A helix-borne tyrosine, lying beside an exposed β-strand edge, marked the site on small ubiquitin-related modifier (SUMO) from Plectus sambesii against which a nanobody was varied. All structures and binding effects described here were predicted by computation, and none was measured.

Target sequence: MSQSSEEVDKKPLKAINTDGPPSESKEDKSLTLKVKDQNGVELTFRYKKTATLHKLFDYYCEQMNFSAALVRFIYDGVHILAKQTPEELNLKDGDVIEVFARQDGGGRHYY

Starting nanobody: QVQLVESGGGLVQPGRSLRLSCAASGYTVSLYINAWYRQAPGKQRELVASIPSEDMTAYADSVKGRFTISRDNGKNTVYLQMNSLKPEDTAVYYCNVNRDSYWGQGTQVTVSS

Backbone model:
Amino acid sequence: MSQSSEEVDKKPLKAINTDGPPSESKEDKSLTLKVKDQNGVELTFRYKKTATLHKLFDYYCEQMNFSAALVRFIYDGVHILAKQTPEELNLKDGDVIEVFARQDGGGRHYY
Amino acid sequence: QVQLVESGGGLVQPGRSLRLSCAASGYTVSLYINAWYRQAPGKQRELVASIPSEDMTAYADSVKGRFTISRDNGKNTVYLQMNSLKPEDTAVYYCNVNRDSYWGQGTQVTVSS
Repeated sequence: MSQSSEEVDKKPLKAINTDGPPSESKEDKSLTLKVKDQNGVELTFRYKKTATLHKLFDYYCEQMNFSAALVRFIYDGVHILAKQTPEELNLKDGDVIEVFARQDGGGRHYY
Repeated sequence: QVQLVESGGGLVQPGRSLRLSCAASGYTVSLYINAWYRQAPGKQRELVASIPSEDMTAYADSVKGRFTISRDNGKNTVYLQMNSLKPEDTAVYYCNVNRDSYWGQGTQVTVSS
């Protein structure tokens, strides 16, 4: 018999009780980022603060049919790189990353 | 053979919740990008939510904060929790796996008073 026969007595033992400021958020491992292109098309991401931006940039480019070689990702006027992390860039919940497509001078690629 | 079977759709009043399920077979959900799309009458199919990895989820602006995509690797199933439903969410919802362009048959969600 490997199956539990009683689940009715299992209940959450406690609500989150912190005696500091209100504890409305415990998602300090992830943050919400918005990525917006020049046409105003926007996606909202939930993303790990310590992960490099490689996965976010790759997914965004694939979803939007951009070639990664033909776009730049900009935060607060500054070009940001896939090897950087949200934590290193001090990104906050709700921050916006802008994507600027470059003029096509290098060639076109299908994925 | 790849199969995606959606369930959990229905008719609900505005402000209520539904949870959609996509039972997958023929592939392992954790190895591919999983997504939910929707299509309302007369409109193009649009991305609703995607879970490209355990570290990243993506949402259309119209559903952020209300919908949550998740997956259960042990059951090989992808979920869409839809809270605070609005009439504008009325659509056929499709489960999708990125790599092979496989789609489920869709499940209708209707939000109406």

Residues were numbered sequentially along each chain, without an antibody scheme. That tyrosine, target Tyr59, initially met binder Ile33, Ser50 and Pro52. The binder's CDR2 paired backbone to backbone with target Thr44, Arg46 and Lys48, while its Met56 lay between strand and helix. Each design was made from, and compared with, the best so far, called the incumbent. Substitutions always refer to the binder.

Design 1, p.Ser53His/p.Thr57Tyr/p.Tyr59Leu, greatly reduced predicted binding. Binder Thr57 and Tyr59 had formed backbone hydrogen bonds with target Arg46 and Thr44, and Ser53 had grazed target Lys55. The variant could not be placed reliably. Backbone bonds need no particular side chain, so the old contacts left the loss unexplained.

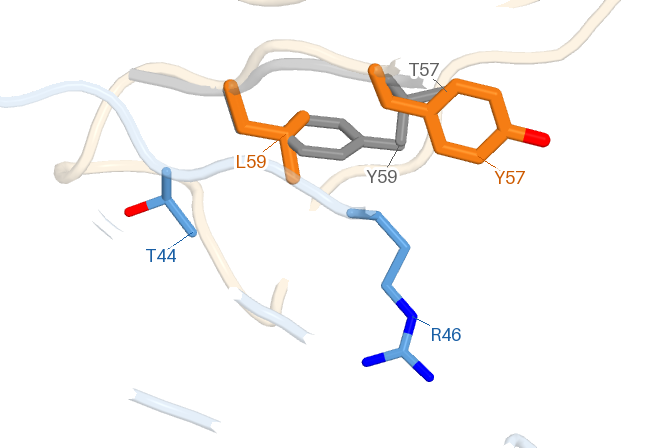
Substitutions p.Thr57Tyr/p.Tyr59Leu near target Thr44 and Arg46, with old side chains gray, new ones orange and target residues blue. Throughout, dashed lines are the polar contacts of just the one model drawn; the text goes by what most predictions agree on, which may be fewer bonds.

With p.Arg99Trp, design 2 improved predicted binding greatly and became the incumbent. The CDR3 arginine had lacked a stable partner, whereas tryptophan lay against target Tyr59, Glu62 and Gln63 and hydrogen-bonded to Gln63. The pose shifted, and binder Ser50 also settled against the target tyrosine. A broad, rigid ring with a hydrogen-bond donor appeared to suit this partly aromatic, partly polar helix face.

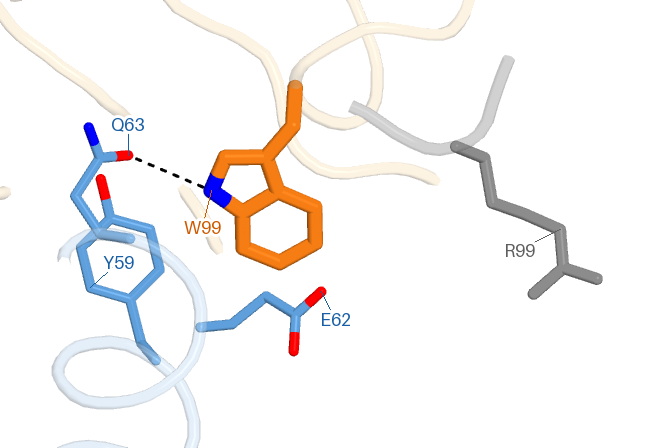
Substitution p.Arg99Trp with target Tyr59, Glu62 and Gln63.

Design 3 carried p.Pro52Asp/p.Thr57Ile/p.Ala58Val and left predicted binding essentially unchanged. In CDR2, Asp52 exchanged the proline's contact with target Tyr59 for a salt bridge to target Lys55, which binder Glu54 also engaged. Ile57 kept the backbone bond, and Val58 extended the alanine's contact with target Phe45 to Leu43 and Tyr59. These gains may have been offset as binder Asp55 lost target Lys48 and binder Leu47 lost target Leu43. Design 2 was retained.

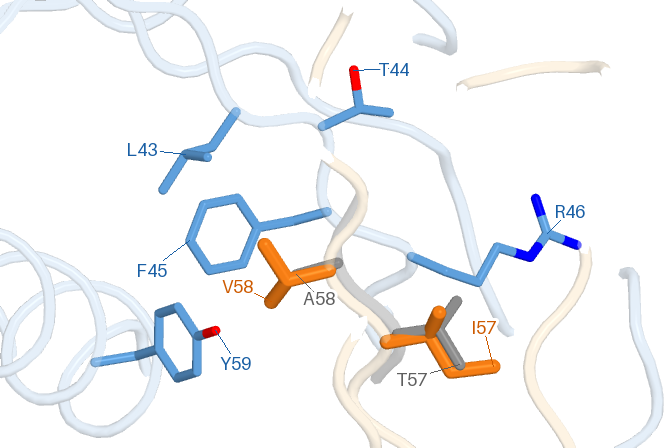
Substitutions p.Ala58Val/p.Thr57Ile with target Leu43, Phe45, Arg46 and Tyr59.

In design 4, p.Ala58Gly sharply reduced predicted binding, and no dependable pose emerged. The alanine methyl had rested on target Phe45. Glycine removed that hydrophobic contact and probably loosened the backbone where it paired with the target strand.

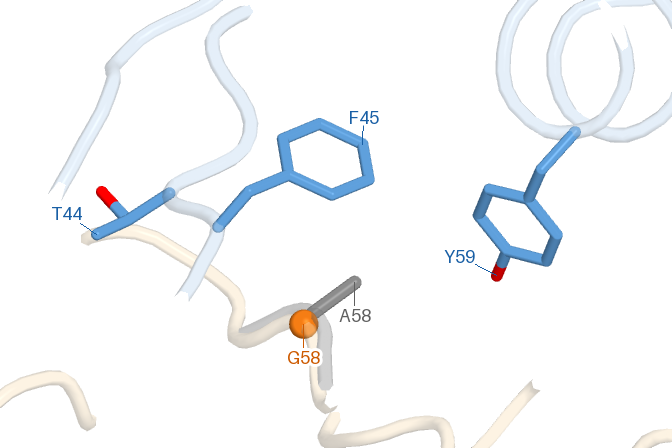
Substitution p.Ala58Gly with target Thr44, Phe45 and Tyr59.

For design 5, p.Met56Glu, predicted binding was greatly reduced and the docking became uncertain. Methionine had filled a pocket lined by target Phe45, Tyr47, Lys55, Leu56 and Tyr59. Burying a carboxylate among these largely nonpolar groups was presumably too costly, even with a lysine nearby.

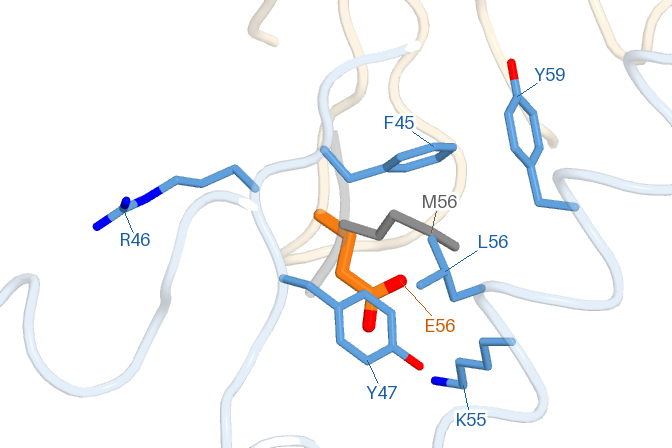
Substitution p.Met56Glu with target Phe45, Tyr47, Lys55, Leu56 and Tyr59.

Design 6 combined p.Ser53Glu/p.Asp55Ala/p.Trp99Ser and showed a large reduction in predicted binding, with no credible placement. Binder Ser53 had been free, Asp55 had lain against target Lys48 with a backbone bond, and Trp99 had covered the helix. Loss of the tryptophan was a plausible cause, although it was not isolated.

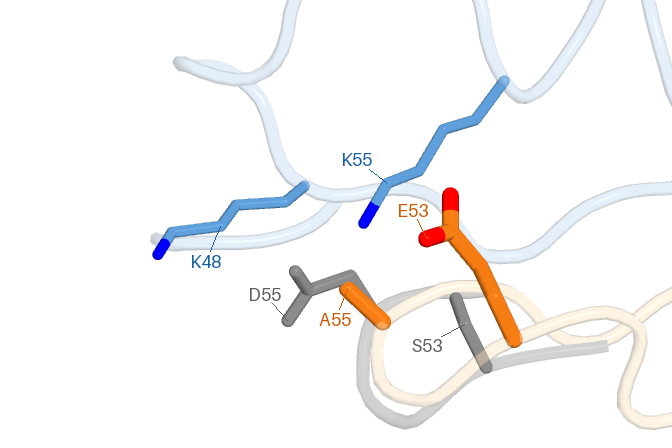
Substitutions p.Asp55Ala/p.Ser53Glu with target Lys48 and Lys55.

The single substitution p.Pro52Ala, design 7, reduced predicted binding severely and left the pose unresolved. Proline had leaned on target Tyr59 and may also have shaped CDR2. Design 3 had tolerated its removal, however, so any need for it apparently depended on neighbouring residues.

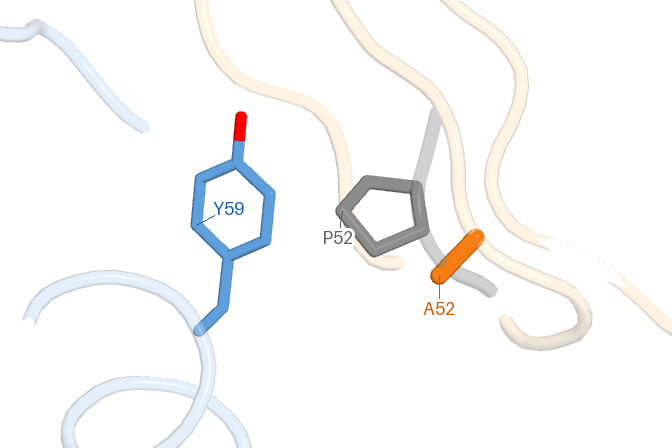
Substitution p.Pro52Ala with target Tyr59.

Design 8, p.Leu31Ser/p.Trp99Arg/p.Asp100Ser, gave much reduced predicted binding. In CDR1, Ser31 only brushed target Ala15 and Ile16, where leucine had made no lasting contact, and binder position 100 stayed free. Arg99 touched target Glu62 and Gln63 and bonded to the Glu62 backbone, but lacked the tryptophan's contact with target Tyr59 and its bond to Gln63. This agreed with design 2 in favouring the ring.

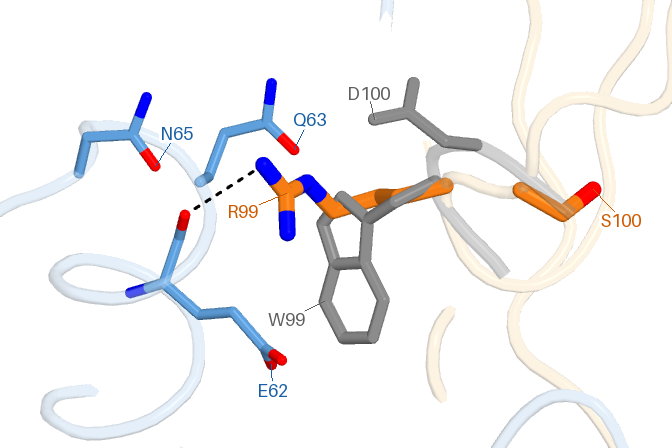
Substitutions p.Trp99Arg/p.Asp100Ser with target Glu62, Gln63 and Asn65.

With p.Ile33Leu/p.Pro52Trp/p.Thr57Gln in design 9, predicted binding was heavily reduced and no trustworthy complex was obtained. Binder Ile33 and Pro52 had both touched target Tyr59, while Thr57 had paired with target Arg46. Reshaping two neighbours of the tyrosine at once may have crowded it.

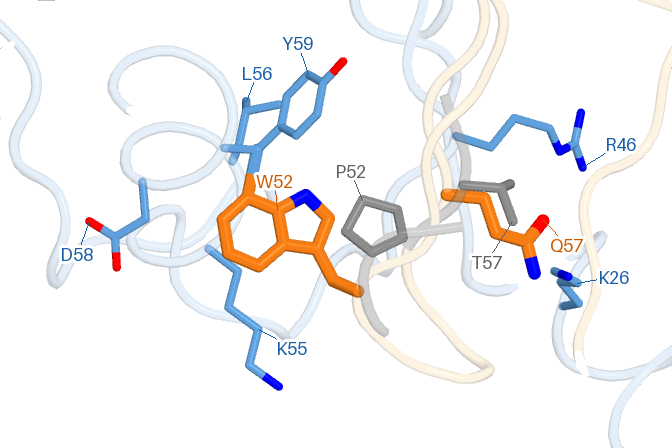
Substitutions p.Pro52Trp/p.Thr57Gln with target Arg46, Lys55, Leu56 and Tyr59.

Design 10 introduced p.Pro52Val alone, greatly reducing predicted binding. The proline's contact with target Tyr59 gave way to an uncertain pose. Valine resembles proline in size and is likewise nonpolar, so these properties alone seemed insufficient in this version of the loop.

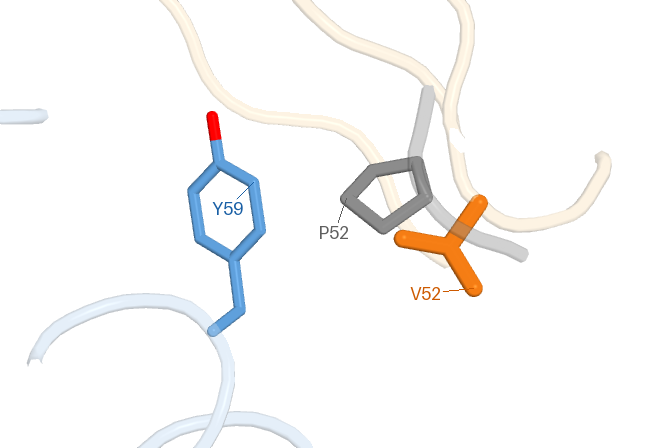
Substitution p.Pro52Val with target Tyr59.

In design 11, p.Ile33Trp/p.Asp55Phe/p.Tyr59His brought a steep reduction in predicted binding, without a reliable docking. Binder Ile33, Asp55 and Tyr59 had met target Tyr59, Lys48 and Thr44, respectively. Tryptophan may have been too bulky beside the target tyrosine, but the effects could not be separated.

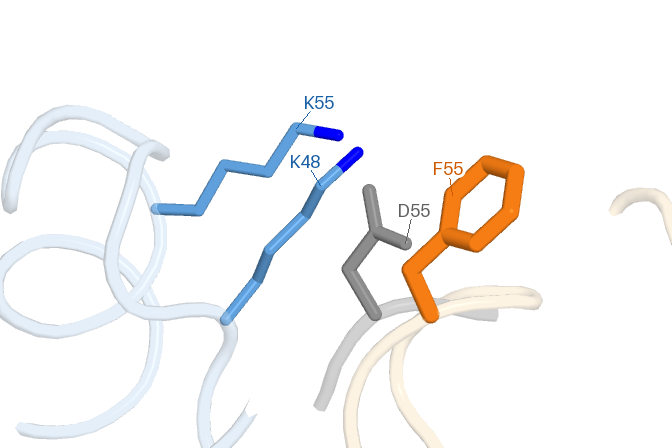
Substitution p.Asp55Phe with target Lys48 and Lys55.

Design 12 comprised p.Ser50Asp/p.Asp55Gln/p.Tyr59Phe, and its predicted binding was strongly reduced, with the pose undetermined. Binder positions 55 and 59 had bonded through their backbones, whereas Ser50 had both touched and hydrogen-bonded to target Tyr59. A charged group may have fitted poorly in the serine's close quarters.

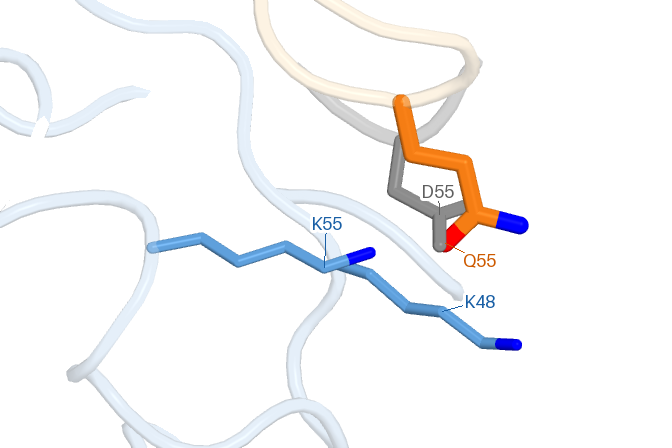
Substitution p.Asp55Gln with target Lys48 and Lys55.

For design 13, p.Ser50Glu/p.Pro52Ser/p.Ser53Arg, predicted binding was greatly reduced and placement was again unreliable. Binder Ser53 had lacked a regular partner, but Ser50 and Pro52 had both held target Tyr59. The result fitted a poor tolerance of acid at position 50, though replacing the proline could have sufficed.

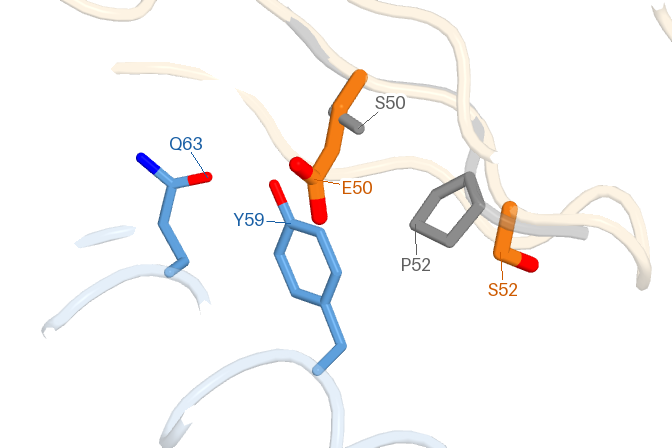
Substitutions p.Ser50Glu/p.Pro52Ser with target Tyr59 and Gln63.

Design 14, p.Asp55Trp/p.Ala58Val/p.Tyr59Phe, improved predicted binding and replaced design 2 as the incumbent. Trp55 kept the aspartate's backbone bond to target Lys48 and spread across target Lys26, Lys29 and Lys48, whose aliphatic stems can lie against a ring. Val58 again reached target Leu43, Phe45 and Tyr59, Phe59 preserved the bond to target Thr44, and binder Glu54 picked up target Pro22. Wider nonpolar contact probably helped, but no single substitution could be credited.

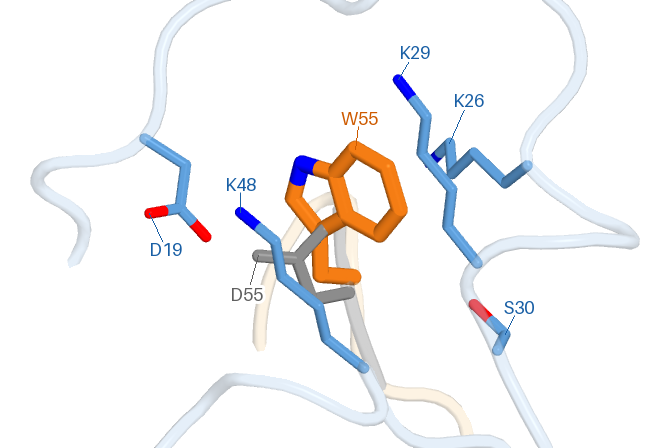
Substitution p.Asp55Trp with target Lys26, Lys29 and Lys48.

With p.Pro52Val/p.Ser53Asp/p.Thr57Leu, design 15 improved predicted binding and took over as the incumbent. Val52 maintained contact with target Tyr59, though the proline's backbone bond to target Asn17 disappeared. Asp53 formed a salt bridge with target Lys55, where serine had only skimmed target Asn17 and Asp19. Leu57 added side-chain contact with target Arg46 to the existing backbone bond. Binder Glu54 and Met56 lost target Pro22 and Leu56, respectively. Since p.Pro52Val alone had been harmful in design 10, the altered neighbours presumably accommodated it.

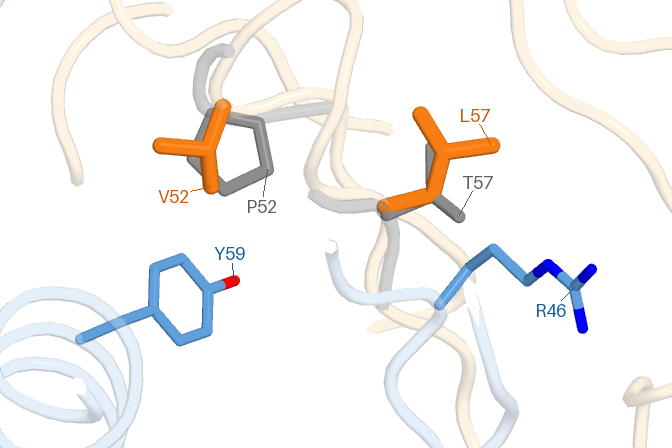
Substitutions p.Thr57Leu/p.Pro52Val with target Arg46 and Tyr59.

Design 16 reverted positions through p.Asp53Ser/p.Trp55Asp/p.Trp99Arg, and predicted binding was reduced. Ser53 gave up the salt bridge and merely grazed target Asn17. Asp55 held target Lys48, including a backbone bond, but not the tryptophan's other partners, target Pro21, Lys26 and Lys29. Arg99 traded the helix contacts for a hydrogen bond to target Asn65, and binder Ile33 and Ser50 lost their respective contact and hydrogen bond with target Tyr59. Any of these losses could have contributed.

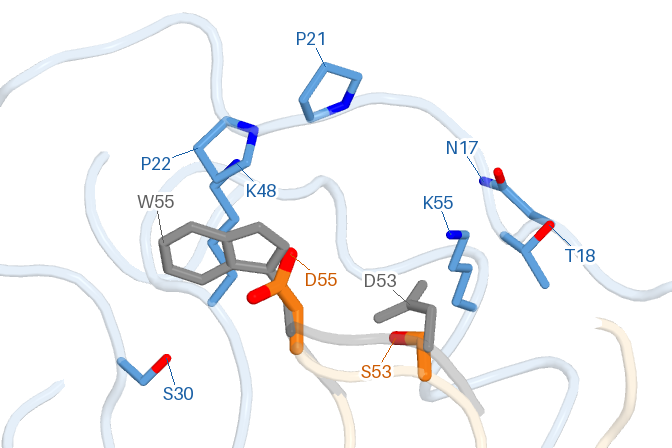
Substitutions p.Trp55Asp/p.Asp53Ser with target Asn17, Pro21, Lys48 and Lys55.

In design 17, p.Ile33Phe/p.Val58Trp/p.Ser101Tyr reduced predicted binding drastically, yielding no convincing pose. Binder Ile33 had touched target Ile16 and Tyr59, Val58 had fitted against target Leu43, Phe45 and Tyr59, and CDR3 Ser101 had brushed target Lys10 and Lys11. Large rings may have overfilled the space at positions 33 or 58.

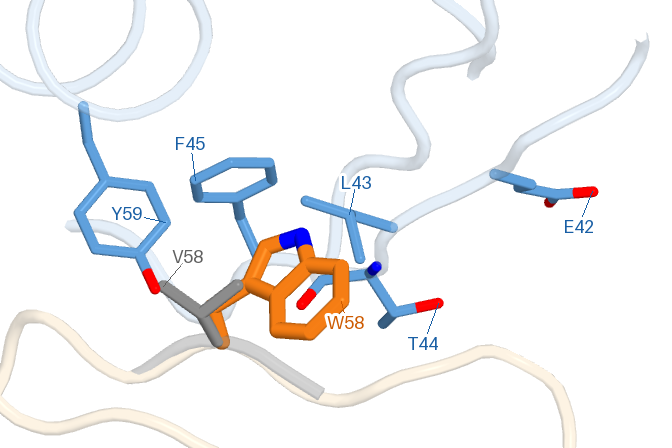
Substitution p.Val58Trp with target Leu43, Phe45 and Tyr59.

Design 18, p.Met56Leu/p.Val97Tyr/p.Asp100Gln, left predicted binding about unchanged, so design 15 was kept. In a shifted pose, binder Leu56 retained the methionine's contacts with target Phe45, Tyr47 and Lys55, but not Tyr59. Binder position 97 remained unengaged, and Gln100 lost the aspartate's faint contact with target Lys11. The pocket thus seemed to accept another aliphatic side chain.

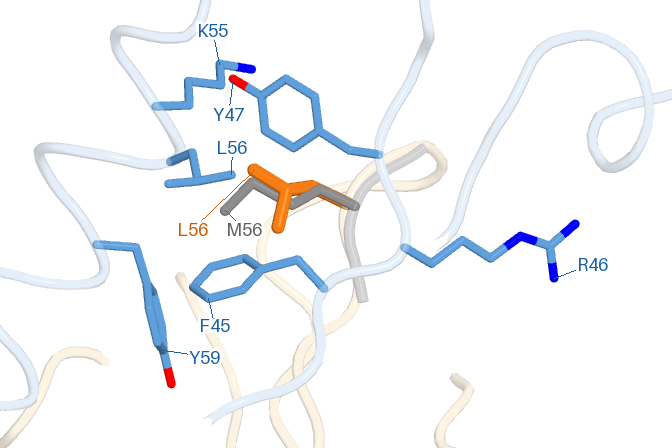
Substitution p.Met56Leu with target Phe45, Tyr47, Lys55 and Tyr59.

Design 19 carried p.Met56His/p.Val58Lys/p.Asn98Tyr, which greatly reduced predicted binding and left the complex ill-defined. Binder Met56 and Val58 had covered the nonpolar surface around target Phe45 and Tyr59, while Asn98 had only skirted target Leu13 and Lys14. Polar or charged groups on that surface were the likeliest cause, consistent with design 5.

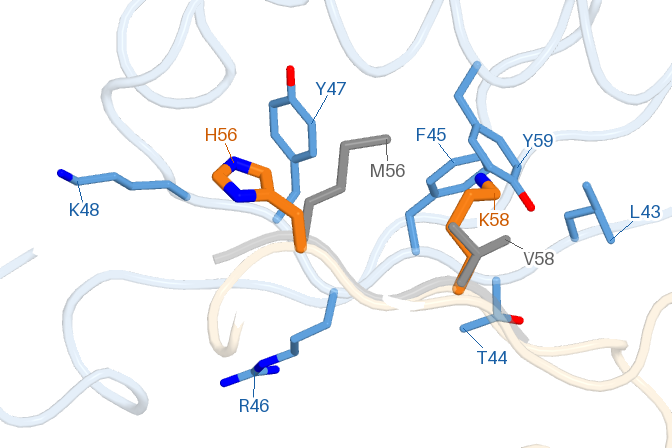
Substitutions p.Met56His/p.Val58Lys with target Leu43, Phe45, Tyr47 and Tyr59.

Design 15 was the best overall, with a confidently modelled interface and predicted binding greatly improved over the start. It carried p.Pro52Val/p.Ser53Asp/p.Asp55Trp/p.Thr57Leu/p.Ala58Val/p.Tyr59Phe/p.Arg99Trp.

Final nanobody: QVQLVESGGGLVQPGRSLRLSCAASGYTVSLYINAWYRQAPGKQRELVASIVDEWMLVFADSVKGRFTISRDNGKNTVYLQMNSLKPEDTAVYYCNVNWDSYWGQGTQVTVSS

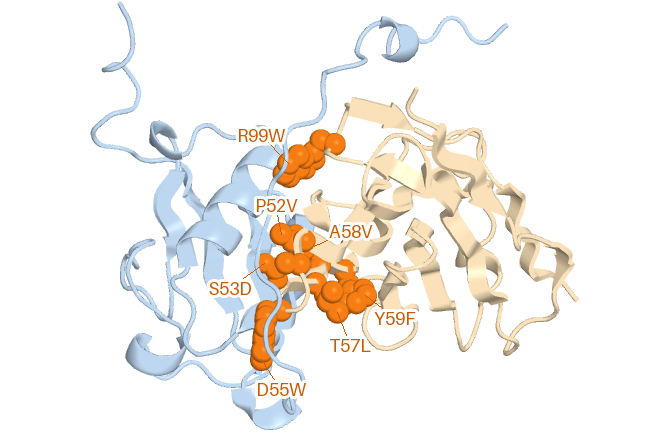
The final complex, with the target pale blue, the binder pale orange and side chains differing from the start as orange spheres.

The predictions favoured a binder that paired CDR2 with the target strand and enclosed target Tyr59. Binder positions 57 and 59 supplied backbone bonds and accepted several side chains. Between strand and helix, the preference was for methionine or leucine at binder position 56 and a compact nonpolar residue, alanine or valine, at 58. Tryptophan at 99, against the helix, gave the only isolated gain, with Ile33 and Ser50 completing the tyrosine's surroundings. Binder Trp55 among the target lysines, Asp53 facing target Lys55 and Leu57 along target Arg46 were favoured as parts of combinations.

The predictions argued against charge at binder position 56, glycine at 58, removal of Trp99, and replacement of Pro52 without accompanying changes in CDR2. Large rings at 33 or 58, lysine at 58 and acids at 50 also appeared best avoided, although these were seen only alongside other substitutions.